User: Which surface of this tail fiber assembly protein from Enterobacteriaceae does the antibody Fv cover?

Target: MSVEVFSEFFSELPPAGKIRIAGPDGLPAWADIPKPSKAELISQAEQQKQRRIDDAMQSISVIQLKLRAGRKLTPDETINLNLTLDYIEAVEATDTSTAPDINWPAIPA

Starting design: VH: EVQLQQSGTVLARPGASVKMSCEASGYTFTDYYMHWLKKRPGQGLEWIGTIKPSNGKTSYNQRFKGKAKLTAVTSTSTAYMELSSLTNEDSAVYYCTRNALPNYPIHVFAYWGQGTTLTVSS VL: DIQMTQTTSSLSASLGDRVTISCRASQDIIYRLTWYQQKPDGTVKLLIYYALKLHSGVPSRFSGSGSGTDYSLTISNLEQEDVANYFCQQHSSSPPTFGGGTKLEIK

Expert: It covers a helical stretch, target P75 to A90, and the terminal loop, N103 to A109. Along the helix, light-chain Y31, Y50, L52 and K53 meet a largely hydrophobic strip that includes I79 and L83. Light-chain R32 and Y50 make polar contacts with target D86. CDR-H3 spans helix and loop, with heavy-chain Y104 lying between them.

Numbering is sequential along each chain, not a standard antibody scheme. All structures and binding effects here are computed, not measured.

User: What does light-chain Y50R do?

Expert: Computed binding goes down sharply. In CDR-L2, the tyrosine rests against target I79 and L83 and hydrogen-bonds to D86, while the arginine design has no reliable pose. Arginine could pair with aspartate, but it probably replaces the ring poorly on this hydrophobic strip. The starting design remains the running best.

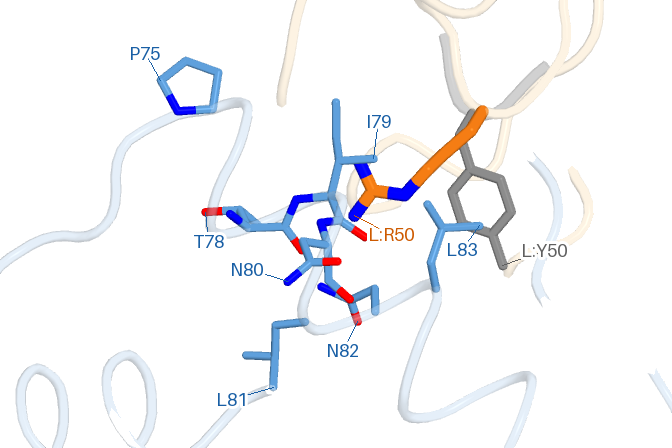
Light-chain Y50R overlaid on the starting pose near target I79, N82 and L83, with the old side chain gray, the new one orange and target residues blue. These views use one predicted model apiece and draw its polar contacts as dashes; a bond that most other predictions lack is treated as absent in the text.

User: How about heavy-chain P105L with light-chain I30T?

Expert: This design ranks better and becomes the running best. In CDR-H3, the proline's contact with target A90 goes, and leucine finds no lasting partner. Light-chain position 30, in CDR-L1, only grazes the target either way. Elsewhere, light-chain Y50 settles against target N82 and D86 and light-chain L52 reaches P75, while light-chain Y31 and heavy-chain L101 lose contacts. The gain may come from this resettling, but neither mutation can be credited alone.

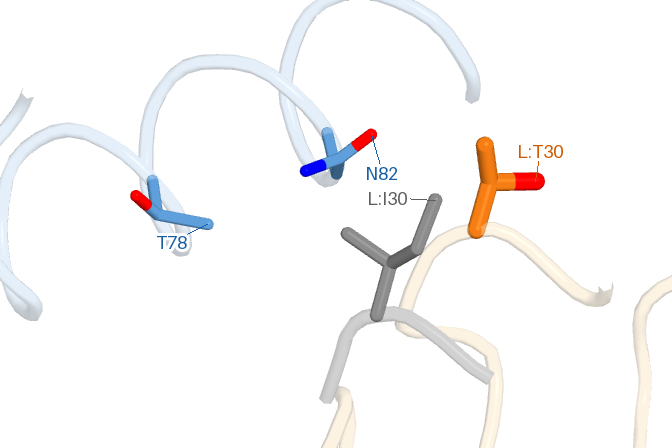
Light-chain I30T beside target T78 and N82.

User: And light-chain Y50L/L52P?

Expert: It underperforms the running best in silico. The pose changes, and although leucine 50 still lies against target N82, L83 and D86, it has no hydroxyl to bond with D86. Proline 52 loses the hold that leucine had on target P75, T78 and I79. Either loss could matter, and neither mutation is kept.

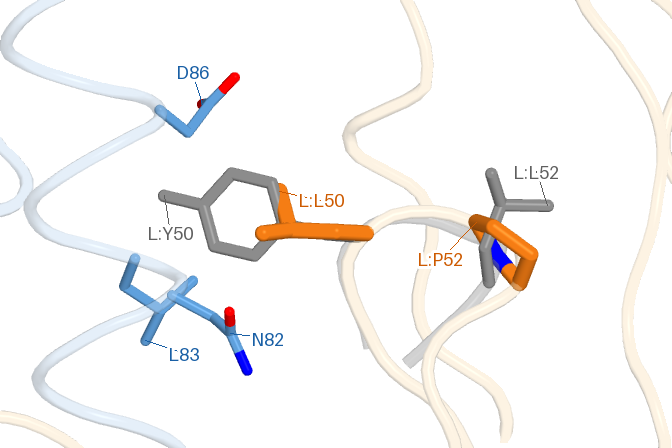
Light-chain Y50L/L52P near target N82, L83 and D86, with the earlier binder overlaid on this design's pose.

User: What happens with light-chain Y50A?

Expert: By the model, it is far less likely to bind. No dependable pose emerges. Alanine removes both the ring that covers target N82, L83 and D86 and the hydroxyl that bonds to D86, which suggests the tyrosine is an anchor. It stays.

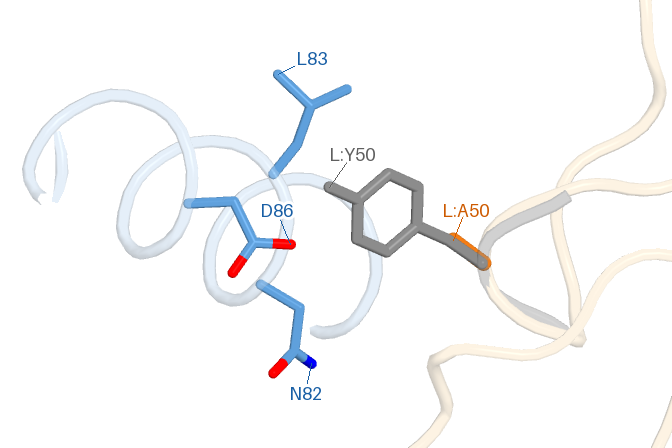
Light-chain Y50A overlaid on the earlier pose near target N82, L83 and D86.

User: What about heavy-chain Y104L with light-chain L52I/K53R?

Expert: That ranks worse, so the running best stands. Heavy-chain Y104 leans on target P105 in the running best, whereas leucine only skims the surrounding patch. Light-chain isoleucine 52 keeps target I79 but lets go of P75 and T78. Light-chain arginine 53 keeps the lysine's I79 contact and adds a salt bridge to target D76 and a hydrogen bond to N80. Those exposed polar contacts apparently do not make up for looser packing, though the three effects cannot be separated.

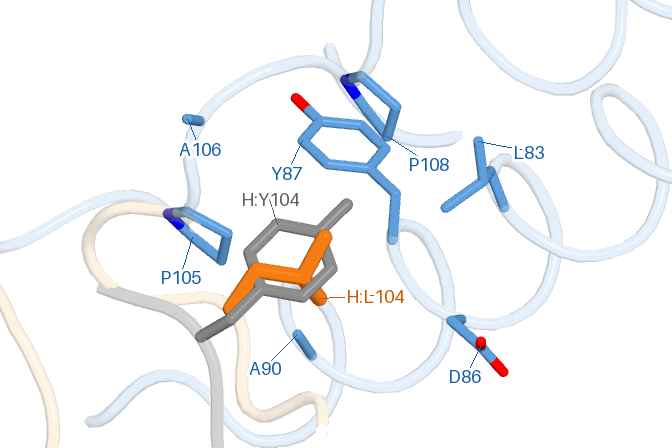
Heavy-chain Y104L among target D86, Y87, A90, P105 and P108.

User: How does light-chain K53T fare?

Expert: Computed binding drops steeply, and the mutation is discarded. The CDR-L2 lysine lies against target I79, and with threonine the model cannot place the binder with confidence. Lysine's long carbon chain may supply reach that threonine lacks, but this modest contact does not fully explain so large a fall.

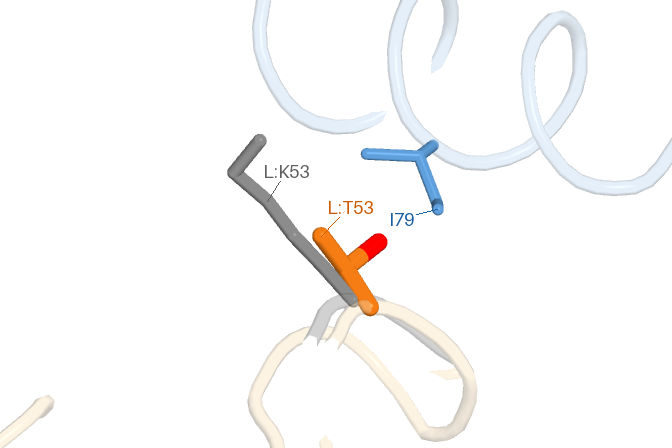
Light-chain K53T overlaid on the earlier pose beside target I79.

User: And heavy-chain I106V with light-chain Y50T?

Expert: The pair ranks far worse and is dropped. The pose becomes uncertain. Heavy-chain I106 has no persistent target contact in the running best, while light-chain threonine 50 has a hydroxyl but lacks tyrosine's ring and reach toward target D86. Given Y50A, position 50 is the likelier cause.

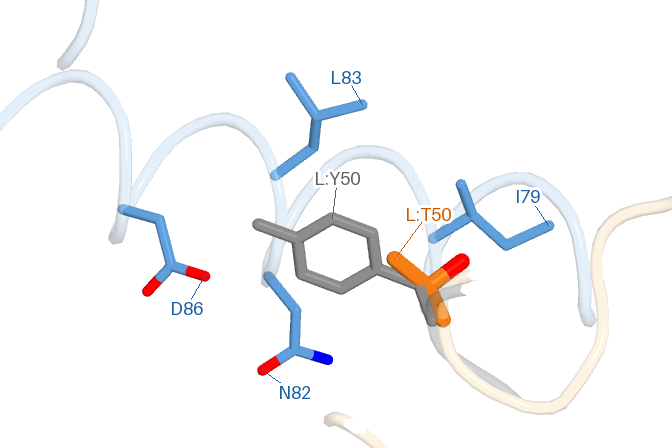
Light-chain Y50T overlaid on the earlier pose near target I79, N82, L83 and D86.

User: What does heavy-chain Y104F do?

Expert: Computed binding goes up, making this the running best. Where tyrosine rests only on target P105, phenylalanine nestles among L83, D86, Y87, A90, P105 and P108, bridging helix and loop. Light-chain R32 also gains a hydrogen bond to the backbone of target N82. Removing the hydroxyl plausibly lets the ring sit more snugly in this mostly nonpolar hollow.

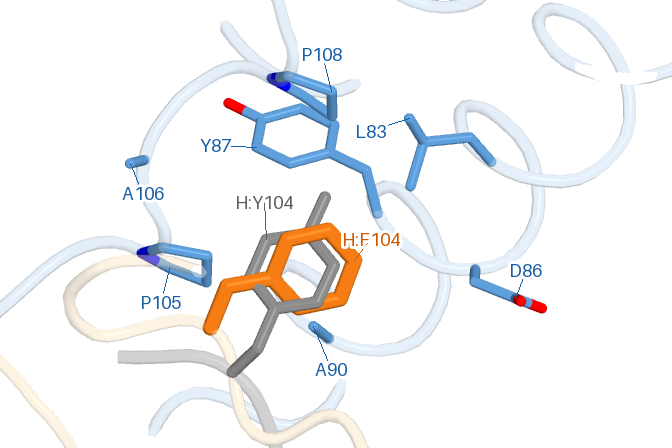
Heavy-chain Y104F among target L83, D86, Y87, A90, P105 and P108.

User: And light-chain T30I?

Expert: It ranks about the same, so the running best keeps threonine. Both side chains merely brush target N82, and this edge position seems indifferent to which is present.

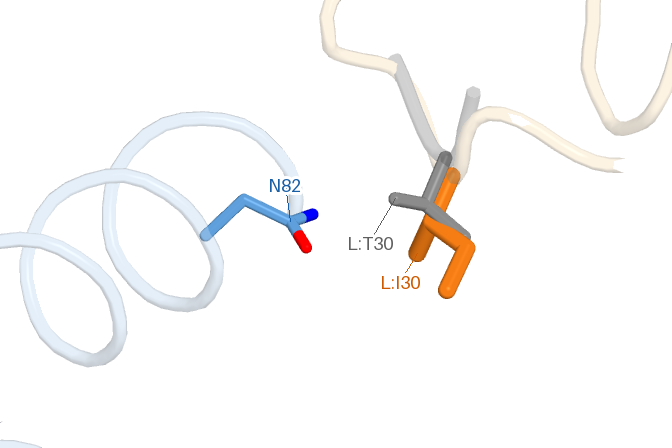
Light-chain T30I beside target N82.

User: What about heavy-chain A100P with light-chain T30I/L52M?

Expert: This design outperforms the running best in silico and takes its place. Heavy-chain position 100 has no stable target contact before or after, light-chain 30 still grazes N82, and light-chain methionine 52 covers target P75, T78 and I79 as leucine does. The contacts therefore leave the gain unexplained. Since T30I alone is neutral, proline stiffening CDR-H3 or flexible methionine fitting the helix are the likelier possibilities.

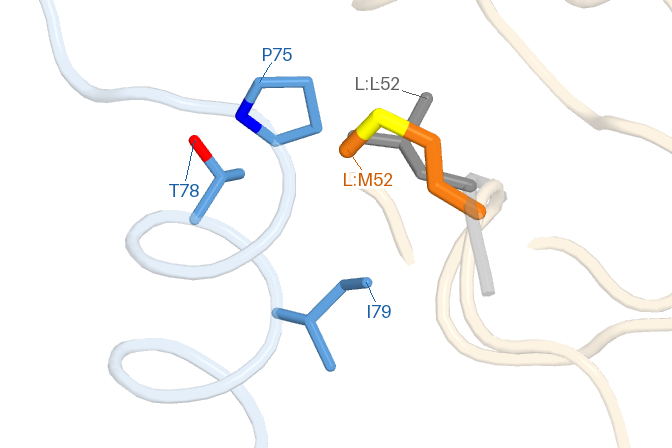
Light-chain L52M beside target P75, T78 and I79.

User: How does heavy-chain N103I with light-chain I30T do?

Expert: It is less likely to bind, by the model, and is not kept. Heavy-chain isoleucine 103 retains the asparagine's contact with target N103 and adds P105, but heavy-chain F104 loses that same proline. Light-chain R32 also loses its backbone bond to target N82. Light-chain 30 still only brushes N82 and the swap is neutral earlier, so the branched isoleucine may be unsettling its aromatic neighbor.

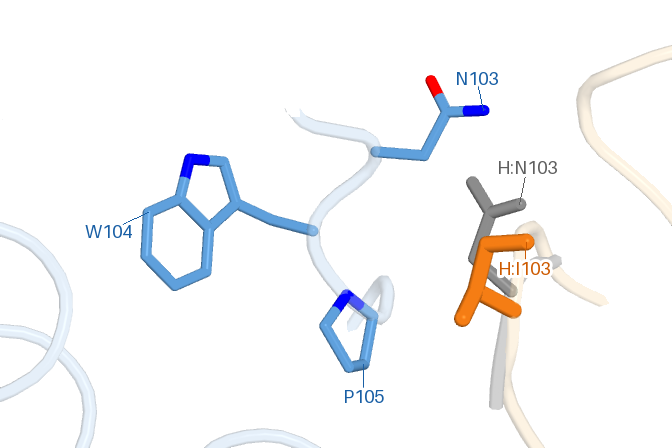
Heavy-chain N103I beside target N103, W104 and P105.

User: And heavy-chain P102A/F104W with light-chain Y31L?

Expert: It underperforms badly in silico, leaving the running best unchanged. No trustworthy pose is found. In the running best, heavy-chain P102 sits against target A106 with a hydrogen bond between their backbones, heavy-chain F104 fills the hollow, and light-chain Y31 touches target T78. Tryptophan may be too bulky, or alanine may loosen the loop, but no single mutation can be blamed.

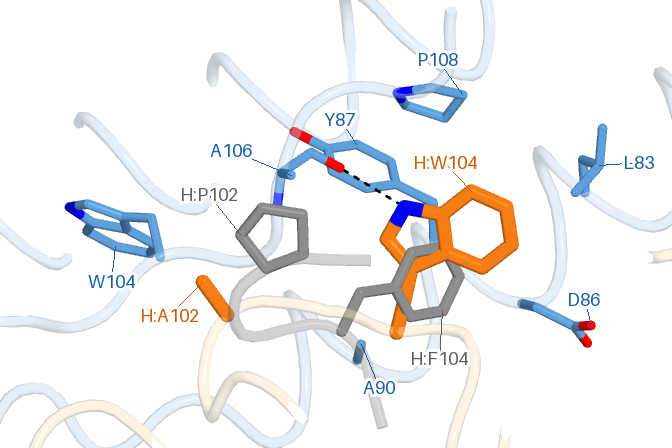
Heavy-chain P102A/F104W near target L83, Y87, W104, A106 and P108.

User: What comes of heavy-chain F104Y with light-chain R32S?

Expert: Computed binding goes down a long way, and both are rejected. The tyrosine hydrogen-bonds to the backbone of target A106 but leaves L83 and P108, and heavy-chain P102 loses its own hold on A106. In CDR-L1, serine hardly reaches target N82, giving up the arginine's hydrogen bonds there and its salt bridge with D86. Both mutations probably contribute.

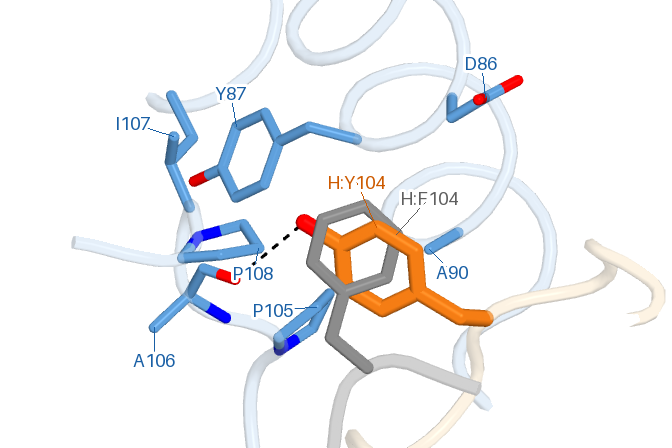
Heavy-chain F104Y among target D86, Y87, A90, P105 and A106.

User: What about heavy-chain F104P with light-chain R32H/Y50F?

Expert: This ranks far worse and is set aside. The model finds no convincing pose. Proline removes the aromatic ring from the hollow, histidine is shorter than arginine and mostly uncharged, and phenylalanine lacks tyrosine's hydroxyl. All three original residues touch target D86, so the design cannot show which loss matters most.

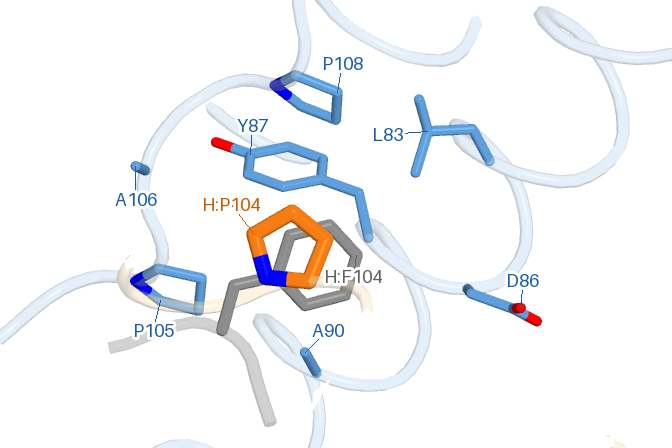
Heavy-chain F104P overlaid on the earlier pose near target L83, D86, Y87, A90 and P105.

User: And light-chain R32L?

Expert: The model makes it much less likely to bind, so arginine stays. Leucine still packs against target N82, but cannot hydrogen-bond to it or form the salt bridge with D86. Light-chain H91 picks up a hydrogen bond to D86 without rescuing the design. This single mutation suggests that arginine's charged, hydrogen-bonding tip matters beyond simple packing.

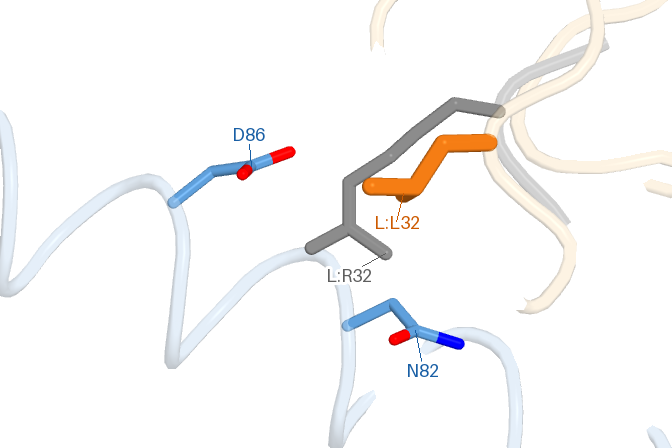
Light-chain R32L beside target N82 and D86.

User: How about heavy-chain P102F?

Expert: Computed binding falls heavily, and proline is retained. The backbone hydrogen bond to target A106 survives, but the side chain trades A106 for target N103, which heavy-chain N103 stops touching. Farther off, light-chain R32 loses its hydrogen bonds to target N82. Proline may hold CDR-H3 in a shape that seats the whole binder.

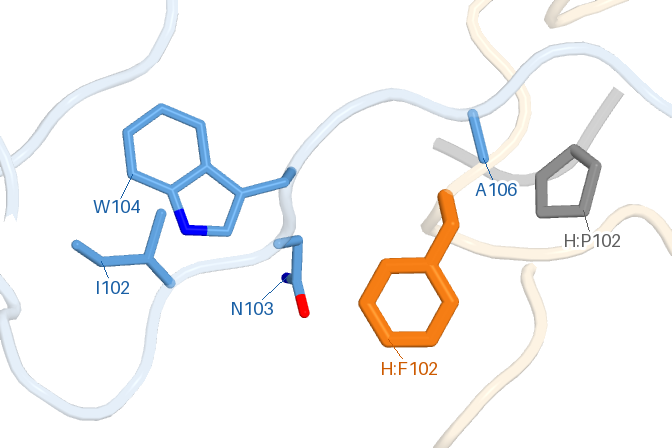
Heavy-chain P102F near target I102, N103, W104 and A106.

User: And heavy-chain P102Q with light-chain I30S?

Expert: It ranks far worse than the running best, which stays. Glutamine also keeps the backbone bond to target A106 while losing the packing there. Light-chain R32 loses its bond to the N82 backbone, and light-chain Y50 no longer rests on D86. Light-chain serine 30 just skims N82, as isoleucine does, so losing proline's compact, rigid ring is the more probable cause.

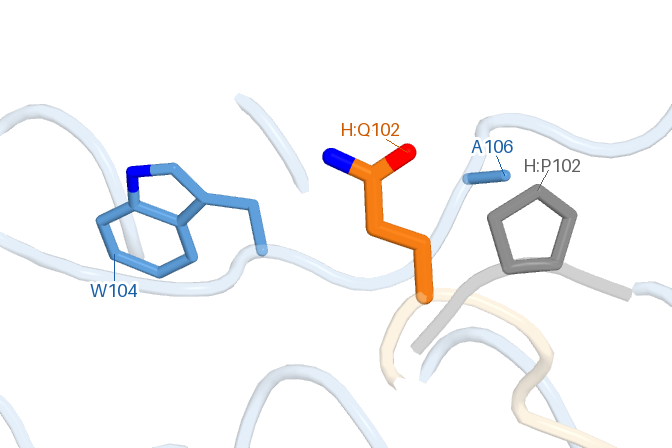
Heavy-chain P102Q beside target W104 and A106.

User: What does heavy-chain N103H/F104G with light-chain M52I give?

Expert: It underperforms by a wide margin in silico and is not adopted. Heavy-chain histidine 103 touches target W104 as well as N103, but glycine 104 leaves the hollow empty. Light-chain isoleucine 52 keeps target P75 and I79 and loses T78. The missing phenylalanine is probably the main cost, although it is not isolated here.

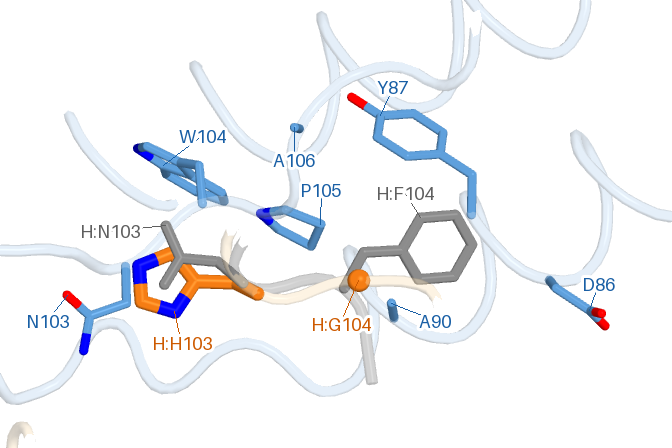
Heavy-chain N103H/F104G near target Y87, A90, N103, W104 and P105.

User: Which design is best overall?

Expert: The one carrying heavy-chain A100P/Y104F/P105L and light-chain L52M, with light-chain position 30 back at isoleucine. It ranks far better than the start, and its interface is predicted with confidence.

Final design: VH: EVQLQQSGTVLARPGASVKMSCEASGYTFTDYYMHWLKKRPGQGLEWIGTIKPSNGKTSYNQRFKGKAKLTAVTSTSTAYMELSSLTNEDSAVYYCTRNPLPNFLIHVFAYWGQGTTLTVSS VL: DIQMTQTTSSLSASLGDRVTISCRASQDIIYRLTWYQQKPDGTVKLLIYYAMKLHSGVPSRFSGSGSGTDYSLTISNLEQEDVANYFCQQHSSSPPTFGGGTKLEIK

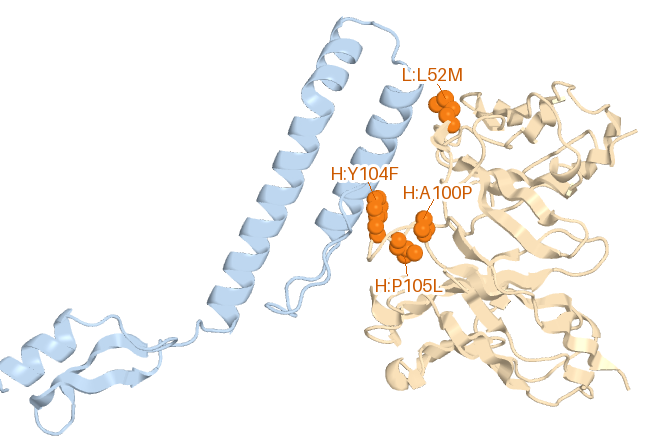
The whole final complex, with the target pale blue, the binder pale orange and side chains that differ from the start as orange spheres.

User: So what does this target want from a binder?

Expert: The predictions favor polar partners for target N82 and D86, surrounded by close hydrophobic packing. Light-chain R32 supplies a long, positive side chain that bonds to both, and light-chain Y50 lays a ring on the helix with its hydroxyl at D86. Heavy-chain 104 does best as phenylalanine, in the hollow lined by target L83, Y87, A90, P105 and P108, with heavy-chain P102 against target A106.

Around target I79, the predictions favor methionine or leucine at light-chain 52 and the long lysine at 53. Heavy-chain P100 and L105 arrive in improved designs, but their separate effects are unknown. Light-chain 30 accepts isoleucine or threonine.

The model argues against replacing light-chain R32 or Y50 or heavy-chain P102, putting threonine at light-chain 53, or shrinking heavy-chain 104. New contacts at the edges do not appear to compensate when that core loosens.